The target is a DUF3426 domain-containing protein from Nitrosopumilus sp.

Target sequence: MDKSALSYSTGDLELSQTNLIQDQGKYKHLIGIVHNIGNNTANQIIVSANFLDEDKRSLGNFSKQTELRALNPNEITPFDILIFDKKNNEVIKDYDVDIKYNVTNYKDKKLDIVANDSRLDMTGFFFISGKIKNIEKGAYSNNTNVISILYDKDNGLVGVWKAQTEPYNIPPLTTASFTIPITDKTQSFRISSYELLTESNNFSELK

Starting nanobody, numbered sequentially: QVQLQESGGGLVQAGGSLRLSCAASGNTFSLVYMGWYRQAPGKEREFVAAIRSYGSTRYADSVKGRFTISRDNAKNTVYLQMNSLKPEDTAVYYCASNSQGYWGQGTQVTVSS

Modelled complex:
């Protein structure tokens, strides 16, 4: 169930794309992209989904914070809501989405991805590797992750994966490496393109 | 981060057309969204249009059908074709990306009646 160009929005935020996917363990995920089309920086962004059967009856509500904790104007963030209960997988026919967030100050994310490349290896795993620089002169980038949004050949959402940088805490003005291993074969053979975002505690930390 | 440079603004009669350009330079590996906001005197800055690196577009309701956003990935440049311009479109137009630091000076569009 792939819903591109969605009409849902609330305040500063718009839900620009969703897809209900199934992982290799047979768990369903609602994955999607939130776009900040407003003037305010958002934080504490919670995406909630109510899953529905063919009669519009609720099968459960599940929530997740978006992968970026702070979202400045025109920024995007993916989310991945895992549906823990497999017993309703075959009866899910639709879902309603709600987004809640707080307004906060602009957060200047001092992380630059300076190189990346990808490959599908002999085991059928897809790898995205690259380099990321902390461009802040006076502070470490602590707990640094790179987040990938994966797309198929028709620009449908395939998955959301992330990895820690090495080193995980990046000194000022230095470069770290990353490798994102996409090891779910229901996804890895479908990847045609990807987009990369960065996150760390101290460049995204909000009250 | 990237540096964004707007151009193409000017004075035009109502019903006329303009094409804005925005060139991105610097670290462009992570550009996912590029687009446009605008700010009229005495009003808040508002979203106009955006385009993803793979071509998906989004428009504010007030410009749908009149404005077209496009992208040249080889040049890291985004264009806003503005047709059927109205006096209400008068504003400073700002280029935006998902990897910018601060708003630039923008480019002035003035639509005379």

All structures and binding changes here are computed predictions, not measurements.

## Variant 1: binder positions 27, 54 and 101

Asn27Gly in CDR1, Tyr54Trp in CDR2 and Gly101Ala in CDR3 together give a predicted loss. Neither the starting nanobody nor this variant has a reliable placement on the target, so contacts cannot explain the difference. The starting design remains the running best.

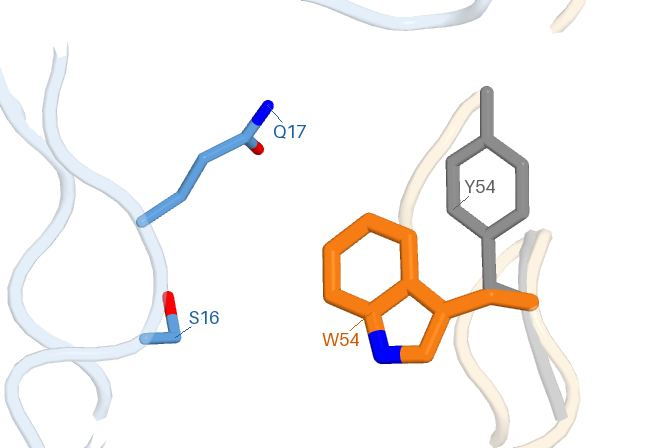
Tyr54Trp with target Ser16 and Gln17, the old binder laid onto the new pose; old side chains are gray, new ones orange and target residues blue. Each close-up shows one of several predicted models, with close polar atoms joined by dashes; the discussion ignores those that don't recur across predictions.

## Variant 2: binder positions 32, 53 and 98

With Val32Trp in CDR1, Ser53Asn in CDR2 and Asn98Gly in CDR3, the modelled interface improves, and a defined pose appears. Trp32 rests against target Tyr194 and Glu195, Gly98 grazes target Asn74, Glu75 and Ile76, and Asn53 finds no consistent partner.

The broad indole may supply packing surface that valine lacks, while glycine may let CDR3 approach the target strand. Their shares cannot be separated, and all three mutations enter the running best.

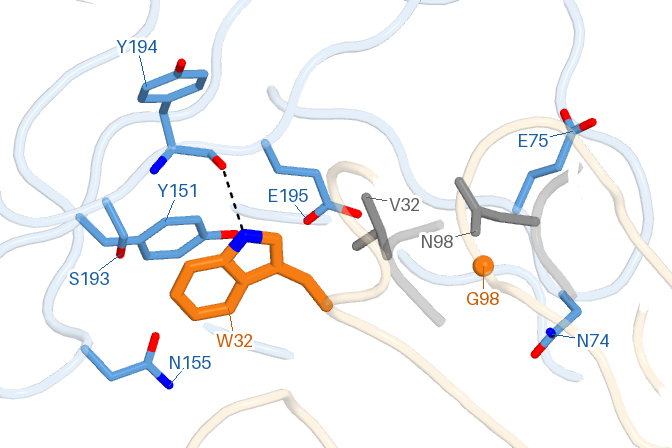
Val32Trp and Asn98Gly with target Asn74, Glu75, Tyr194 and Glu195.

## Variant 3: binder positions 29, 58 and 102

Computed binding goes down with Phe29Trp, Arg58Leu and Tyr102Leu, and the pose becomes uncertain. In the running best, Phe29 only brushes target residues 114 to 116, but Arg58 in CDR2 forms a salt bridge with target Glu14, and Tyr102 in CDR3 hydrogen-bonds to target Asp112. Leucine can make neither bond, a plausible reason for the loss. The variant is dropped.

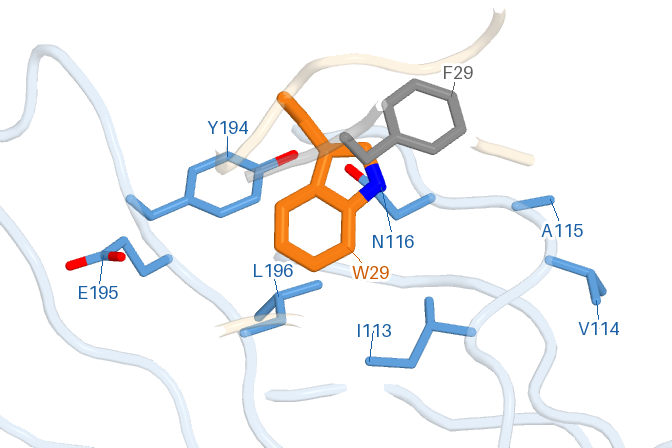
Phe29Trp with target Val114, Ala115 and Asn116.

## Variant 4: binder positions 28, 31 and 54

Thr28Pro, Leu31Phe and Tyr54Asp bring a predicted gain. Pro28 lightly touches target Ile113 and Asn116, where threonine had no lasting contact. Position 31 stays out of steady contact, and Asp54 gives up the tyrosine's packing on target Asn155.

Elsewhere, Trp32 now packs against that Asn155, Tyr33 meets target Ser16, and a backbone hydrogen bond to target Asn39 passes from Arg45 to Phe47. The bonds from Gln1 to target Asp112 and from Arg52 to target Tyr151 disappear. The benefit may come from this resettling, perhaps helped by proline stiffening CDR1. All three mutations are carried forward.

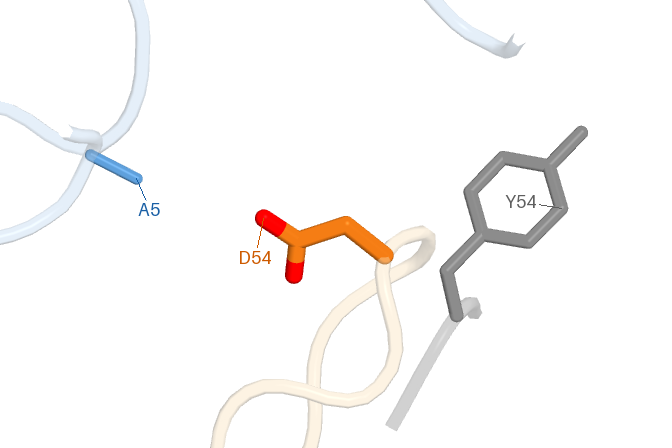
Tyr54Asp with target Ala5, the old binder laid onto the new pose.

## Variant 5: binder position 97

Ser97Gly alone causes a large predicted loss, leaving no dependable pose. Ser97 in CDR3 makes a backbone hydrogen bond to target Asn74. Glycine has the same backbone atoms but far more freedom, so serine may be holding the loop in shape for that bond. Ser97 stays.

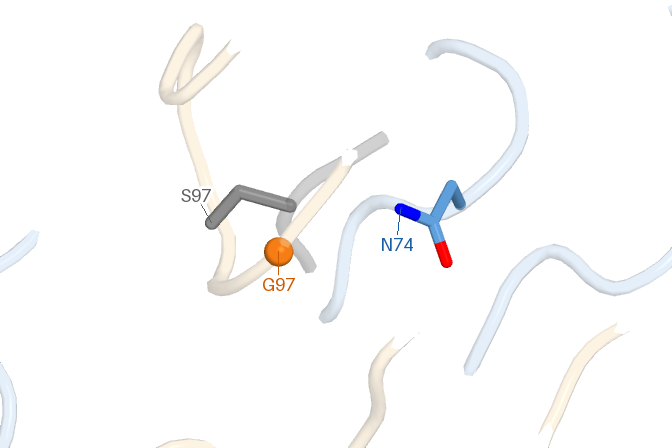
Ser97Gly with target Asn74.

## Variant 6: binder positions 32, 58 and 98

The modelled interface deteriorates sharply with Trp32Arg, Arg58Asn and Gly98Ala, and the placement is no longer trustworthy. Before, Trp32 packs on target Asn155, Ser193 and Glu195, Arg58 pairs with target Glu14, and Gly98 shares a backbone-to-backbone hydrogen bond with target Ile76. The mutations remove a wide ring, neutralize a paired charge and add a methyl beside a close backbone contact. Any could contribute, and none is kept.

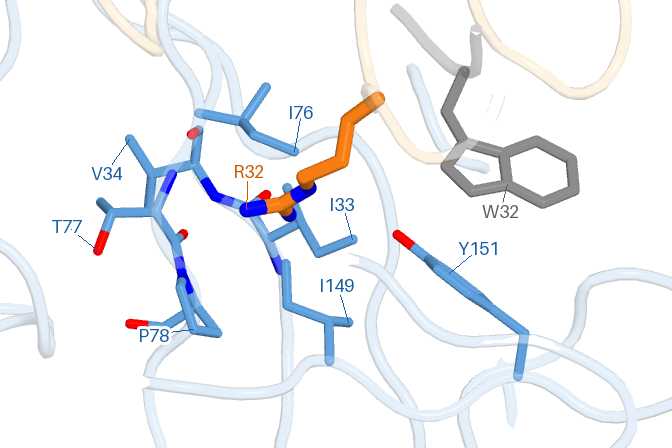
Trp32Arg with target Ile33, Ile76 and Tyr151, the variant laid onto the earlier pose.

## Variant 7: binder position 34

Met34Gly is expected to give a stronger binder. This CDR1 position only skims target Asn74, before and after, and the one new contact is Gln1 packing on target Asp112. That does little to explain the gain. Residue 34 usually points into a nanobody's core, so the effect may be indirect. This variant becomes the running best.

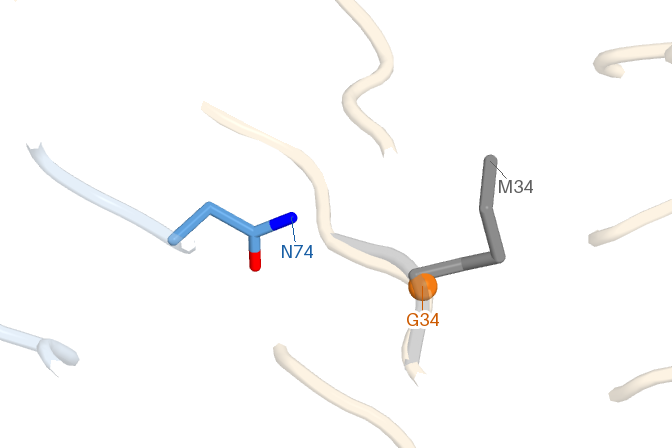
Met34Gly with target Asn74.

## Variant 8: binder positions 50, 53 and 100

Ala50Gln, Asn53Leu and Gln100Glu send computed binding far down, with no reliable pose. Ala50 in CDR2 lies just against target His35, Ile37 and Asn74, where glutamine may not fit. Asn53 by now hydrogen-bonds to target Gln17, which a leucine side chain cannot do. Gln100 brushes target Lys109, Leu196 and Leu197, and a negative charge may be unwelcome beside the leucines. All three mutations are discarded.

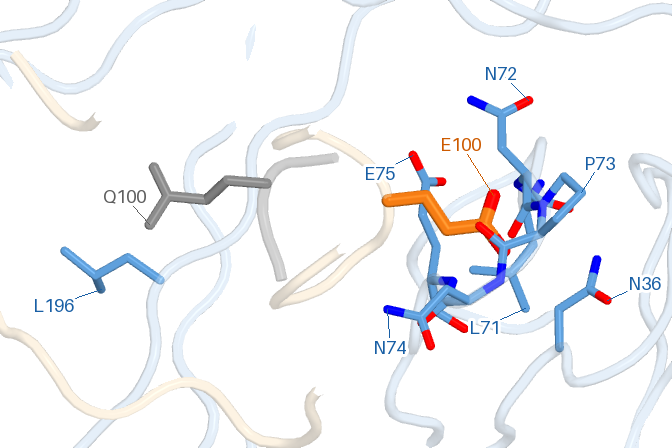
Gln100Glu with target Asn74, Glu75 and Leu196, the variant laid onto the earlier pose.

## Variant 9: binder positions 35, 52 and 98

A large predicted loss follows Gly35Asp, Arg52Met and Gly98Arg, and the pose shifts. Asp35, like glycine, hardly reaches target Asn74. Met52 packs on target His35 but lacks the arginine's hydrogen bond to it and its salt bridge with target Glu14. Arg98 gains a salt bridge with target Glu195 while losing the backbone bond to target Ile76.

Phe29, Phe47 and Tyr102 find new packing, but Tyr33 loses its bond to target Ser16, and Gln1 and Pro28 lose their packing. The new contacts apparently cannot replace the old network, and the running best stands.

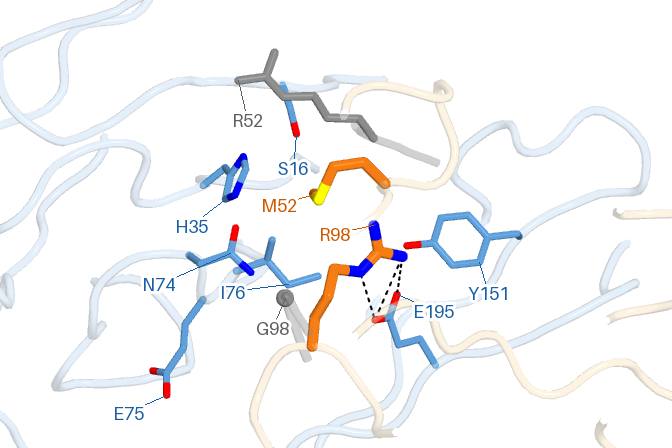
Gly98Arg and Arg52Met with target His35, Ile76 and Glu195.

## Variant 10: binder positions 28, 54 and 98

With Pro28His, Asp54Met and Gly98Trp, the nanobody is expected to be a much weaker binder and has no settled placement. Pro28 had packed on target Asn116, while Asp54 had no steady partner. Tryptophan seems hard to accommodate where Gly98 bonds to the backbone of target Ile76, though the other mutations may share the cost. The set is rejected.

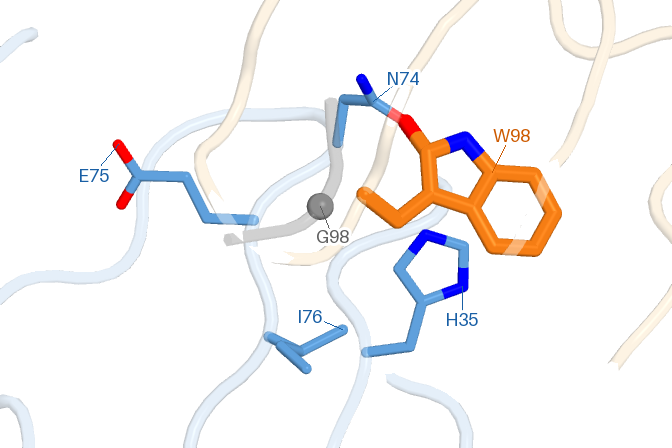
Gly98Trp with target His35, Asn74, Glu75 and Ile76.

## Variant 11: binder positions 30, 33 and 102

The modelled interface deteriorates with Ser30Ala, Tyr33Val and Tyr102Gly. Position 30 has no steady contact in either form. Tyr33 spans target Ser16, Ile33, His35 and Ile76 and hydrogen-bonds to the serine, whereas the shorter valine reaches only His35 and Ile76. Gly102 forfeits the hydrogen bond to target Asp112 and merely grazes target Tyr106.

Gln1 gains a backbone bond to that Asp112, but Trp103 loses its bond to target Tyr106 and Pro28 its packing. The tyrosines' reach and hydroxyl groups probably matter, and the running best is unchanged.

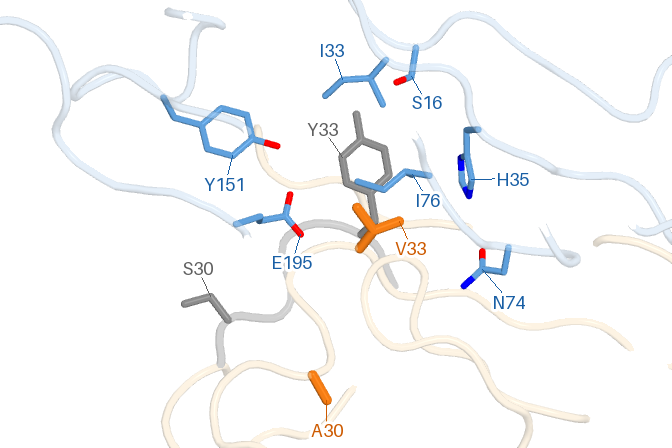
Tyr33Val and Ser30Ala with target Ser16, Ile33, His35 and Ile76.

## Variant 12: binder positions 32, 98 and 100

Trp32Pro, Gly98Ala and Gln100Ser produce a large predicted loss and an unreliable pose. Proline cannot reproduce the indole's packing on target Asn155 and Glu195, and may distort CDR1. Alanine may crowd the bond to target Ile76, and serine shortens a side chain near target Leu196 and Leu197. None is retained.

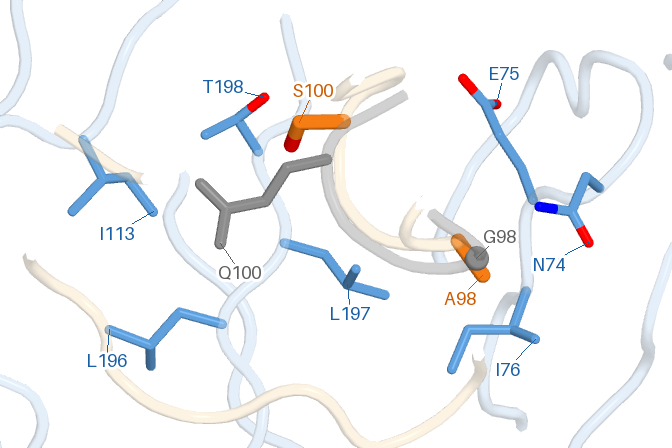
Gly98Ala and Gln100Ser with target Glu75, Ile76, Leu196 and Leu197.

## Variant 13: binder position 98

With Gly98Ala by itself, computed binding goes down. Alanine packs on target Glu75 and Ile76, but the backbone bond to Ile76 is gone, as is Pro28's packing on target Asn116. Even a methyl seems to hold the two backbones apart, which fits the losses in variants carrying larger residues here. The pose survives, so alanine alone does not account for variant 12. Gly98 stays.

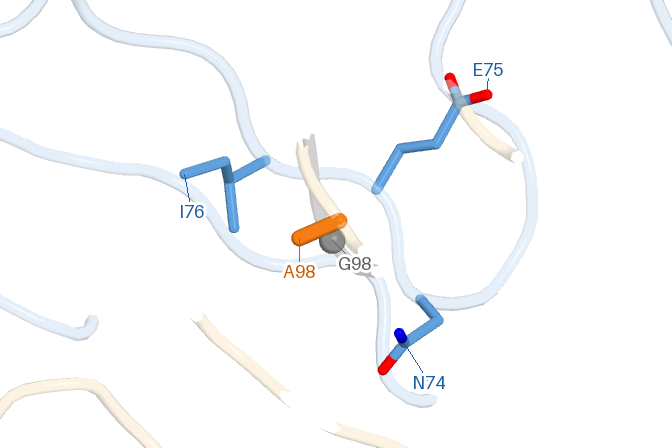
Gly98Ala with target Asn74, Glu75 and Ile76.

## Variant 14: binder positions 33, 35 and 53

Computed binding drops steeply with Tyr33His, Gly35Arg and Asn53Leu, and no dependable pose remains. Histidine may be too short for Tyr33's bond to target Ser16. Arginine adds bulk where Gly35 sits close to target Asn74, and leucine again removes the amide that bonds to target Gln17. These effects cannot be separated, and the variant is set aside.

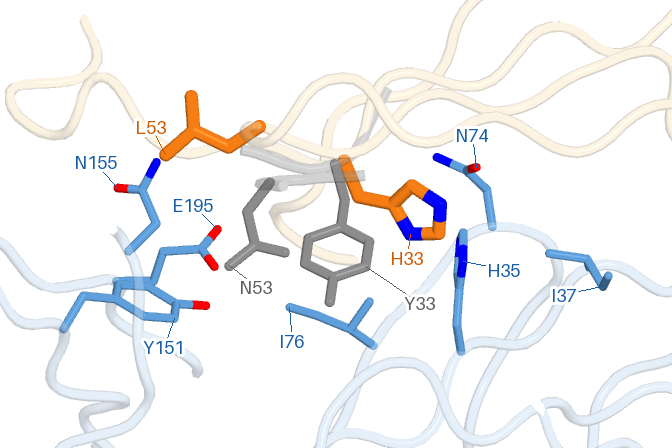
Tyr33His and Asn53Leu with target His35, Ile37 and Ile76, the variant laid onto the earlier pose.

## Variant 15: binder positions 50, 98 and 99

Ala50Asp, Gly98Thr and Ser99Ala are expected to make a far weaker binder, again without a credible placement. Aspartate brings charge to a spot bordering target Ile37. Branched threonine probably obstructs the backbone pairing with target Ile76, and Ala99 lacks the hydroxyl with which serine can bond to target Glu195. The running best holds.

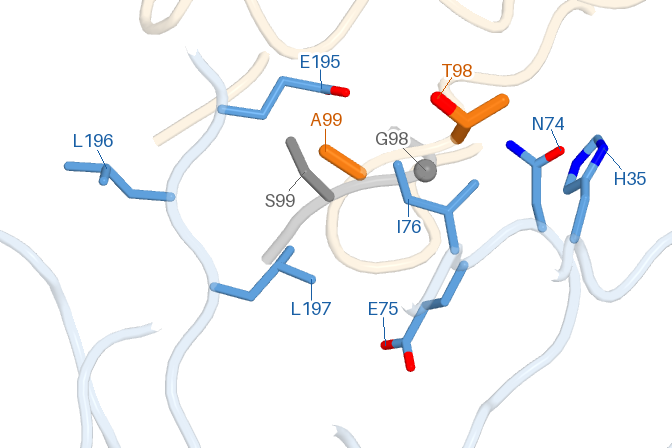
Gly98Thr and Ser99Ala with target Ile76 and Glu195.

## Variant 16: binder position 100

Gln100Ser on its own gives a large predicted loss. Glutamine touches target Lys109, Leu196 and Leu197 only lightly, whereas serine hydrogen-bonds to the backbone of target Thr198, and the pose shifts. Framework Tyr37 and Arg45 gain packing on target Tyr106, and Tyr37 bonds to the backbone of target Pro73. Meanwhile Gln1, Pro28 and Tyr33 lose their packing on target Asp112, Asn116 and Ser16, respectively.

Glutamine may help position the whole nanobody despite its light contacts, and this mutation could explain much of variant 12's loss. Gln100 stays.

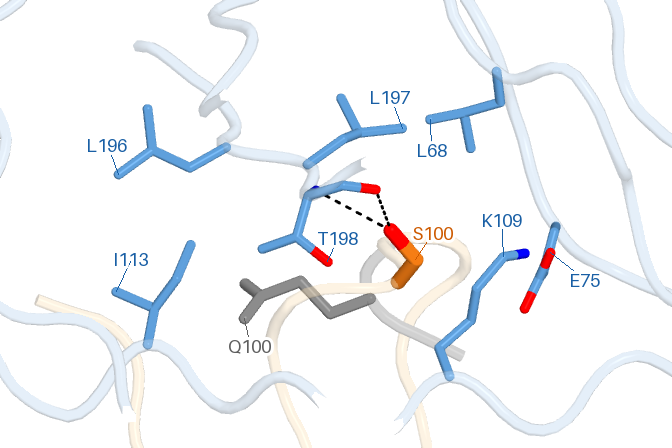
Gln100Ser with target Lys109, Leu196, Leu197 and Thr198.

## What this target wants

The overall best is variant 7, carrying Thr28Pro, Leu31Phe, Val32Trp, Met34Gly, Ser53Asn, Tyr54Asp and Asn98Gly. It has a confidently modelled interface and is expected to be a much stronger binder than the start.

Final sequence: QVQLQESGGGLVQAGGSLRLSCAASGNPFSFWYGGWYRQAPGKEREFVAAIRNDGSTRYADSVKGRFTISRDNAKNTVYLQMNSLKPEDTAVYYCASGSQGYWGQGTQVTVSS

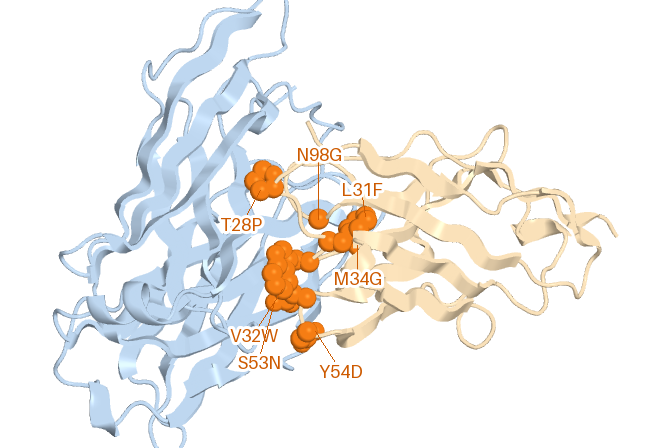
The final complex, with the target pale blue, the binder pale orange and side chains that differ from the start as orange spheres.

The predictions favor a CDR3 whose backbone lies against target Asn74 and Ile76, with hydrogen bonds from Ala96 and Gly98. Single mutations support Ser97, Gly98 and Gln100 in this loop, and Gly34 in CDR1, though its effect on folding is untested.

Evidence for the other positions comes from combined mutations and modelled contacts. It favors large aromatics in CDR1, with Trp32 on target Asn155 and Glu195 and Tyr33 across target Ser16, Ile33, His35 and Ile76. Positive Arg52 and Arg58 complement target Glu14. Polar Asn53, Ser99 and Tyr102 bond to target Gln17, Glu195 and Asp112, respectively. The framework also contributes, through aromatic Tyr37, Phe47 and Trp103 around target Ile37, Pro73, Asn74 and Tyr106.

The predictions disfavor any side chain at binder position 98, glycine at 97 and serine at 100. Less certainly, they argue against bulk or charge at 35 and 50, shrinking the interface aromatics, and replacing bonded polar groups with hydrophobic ones.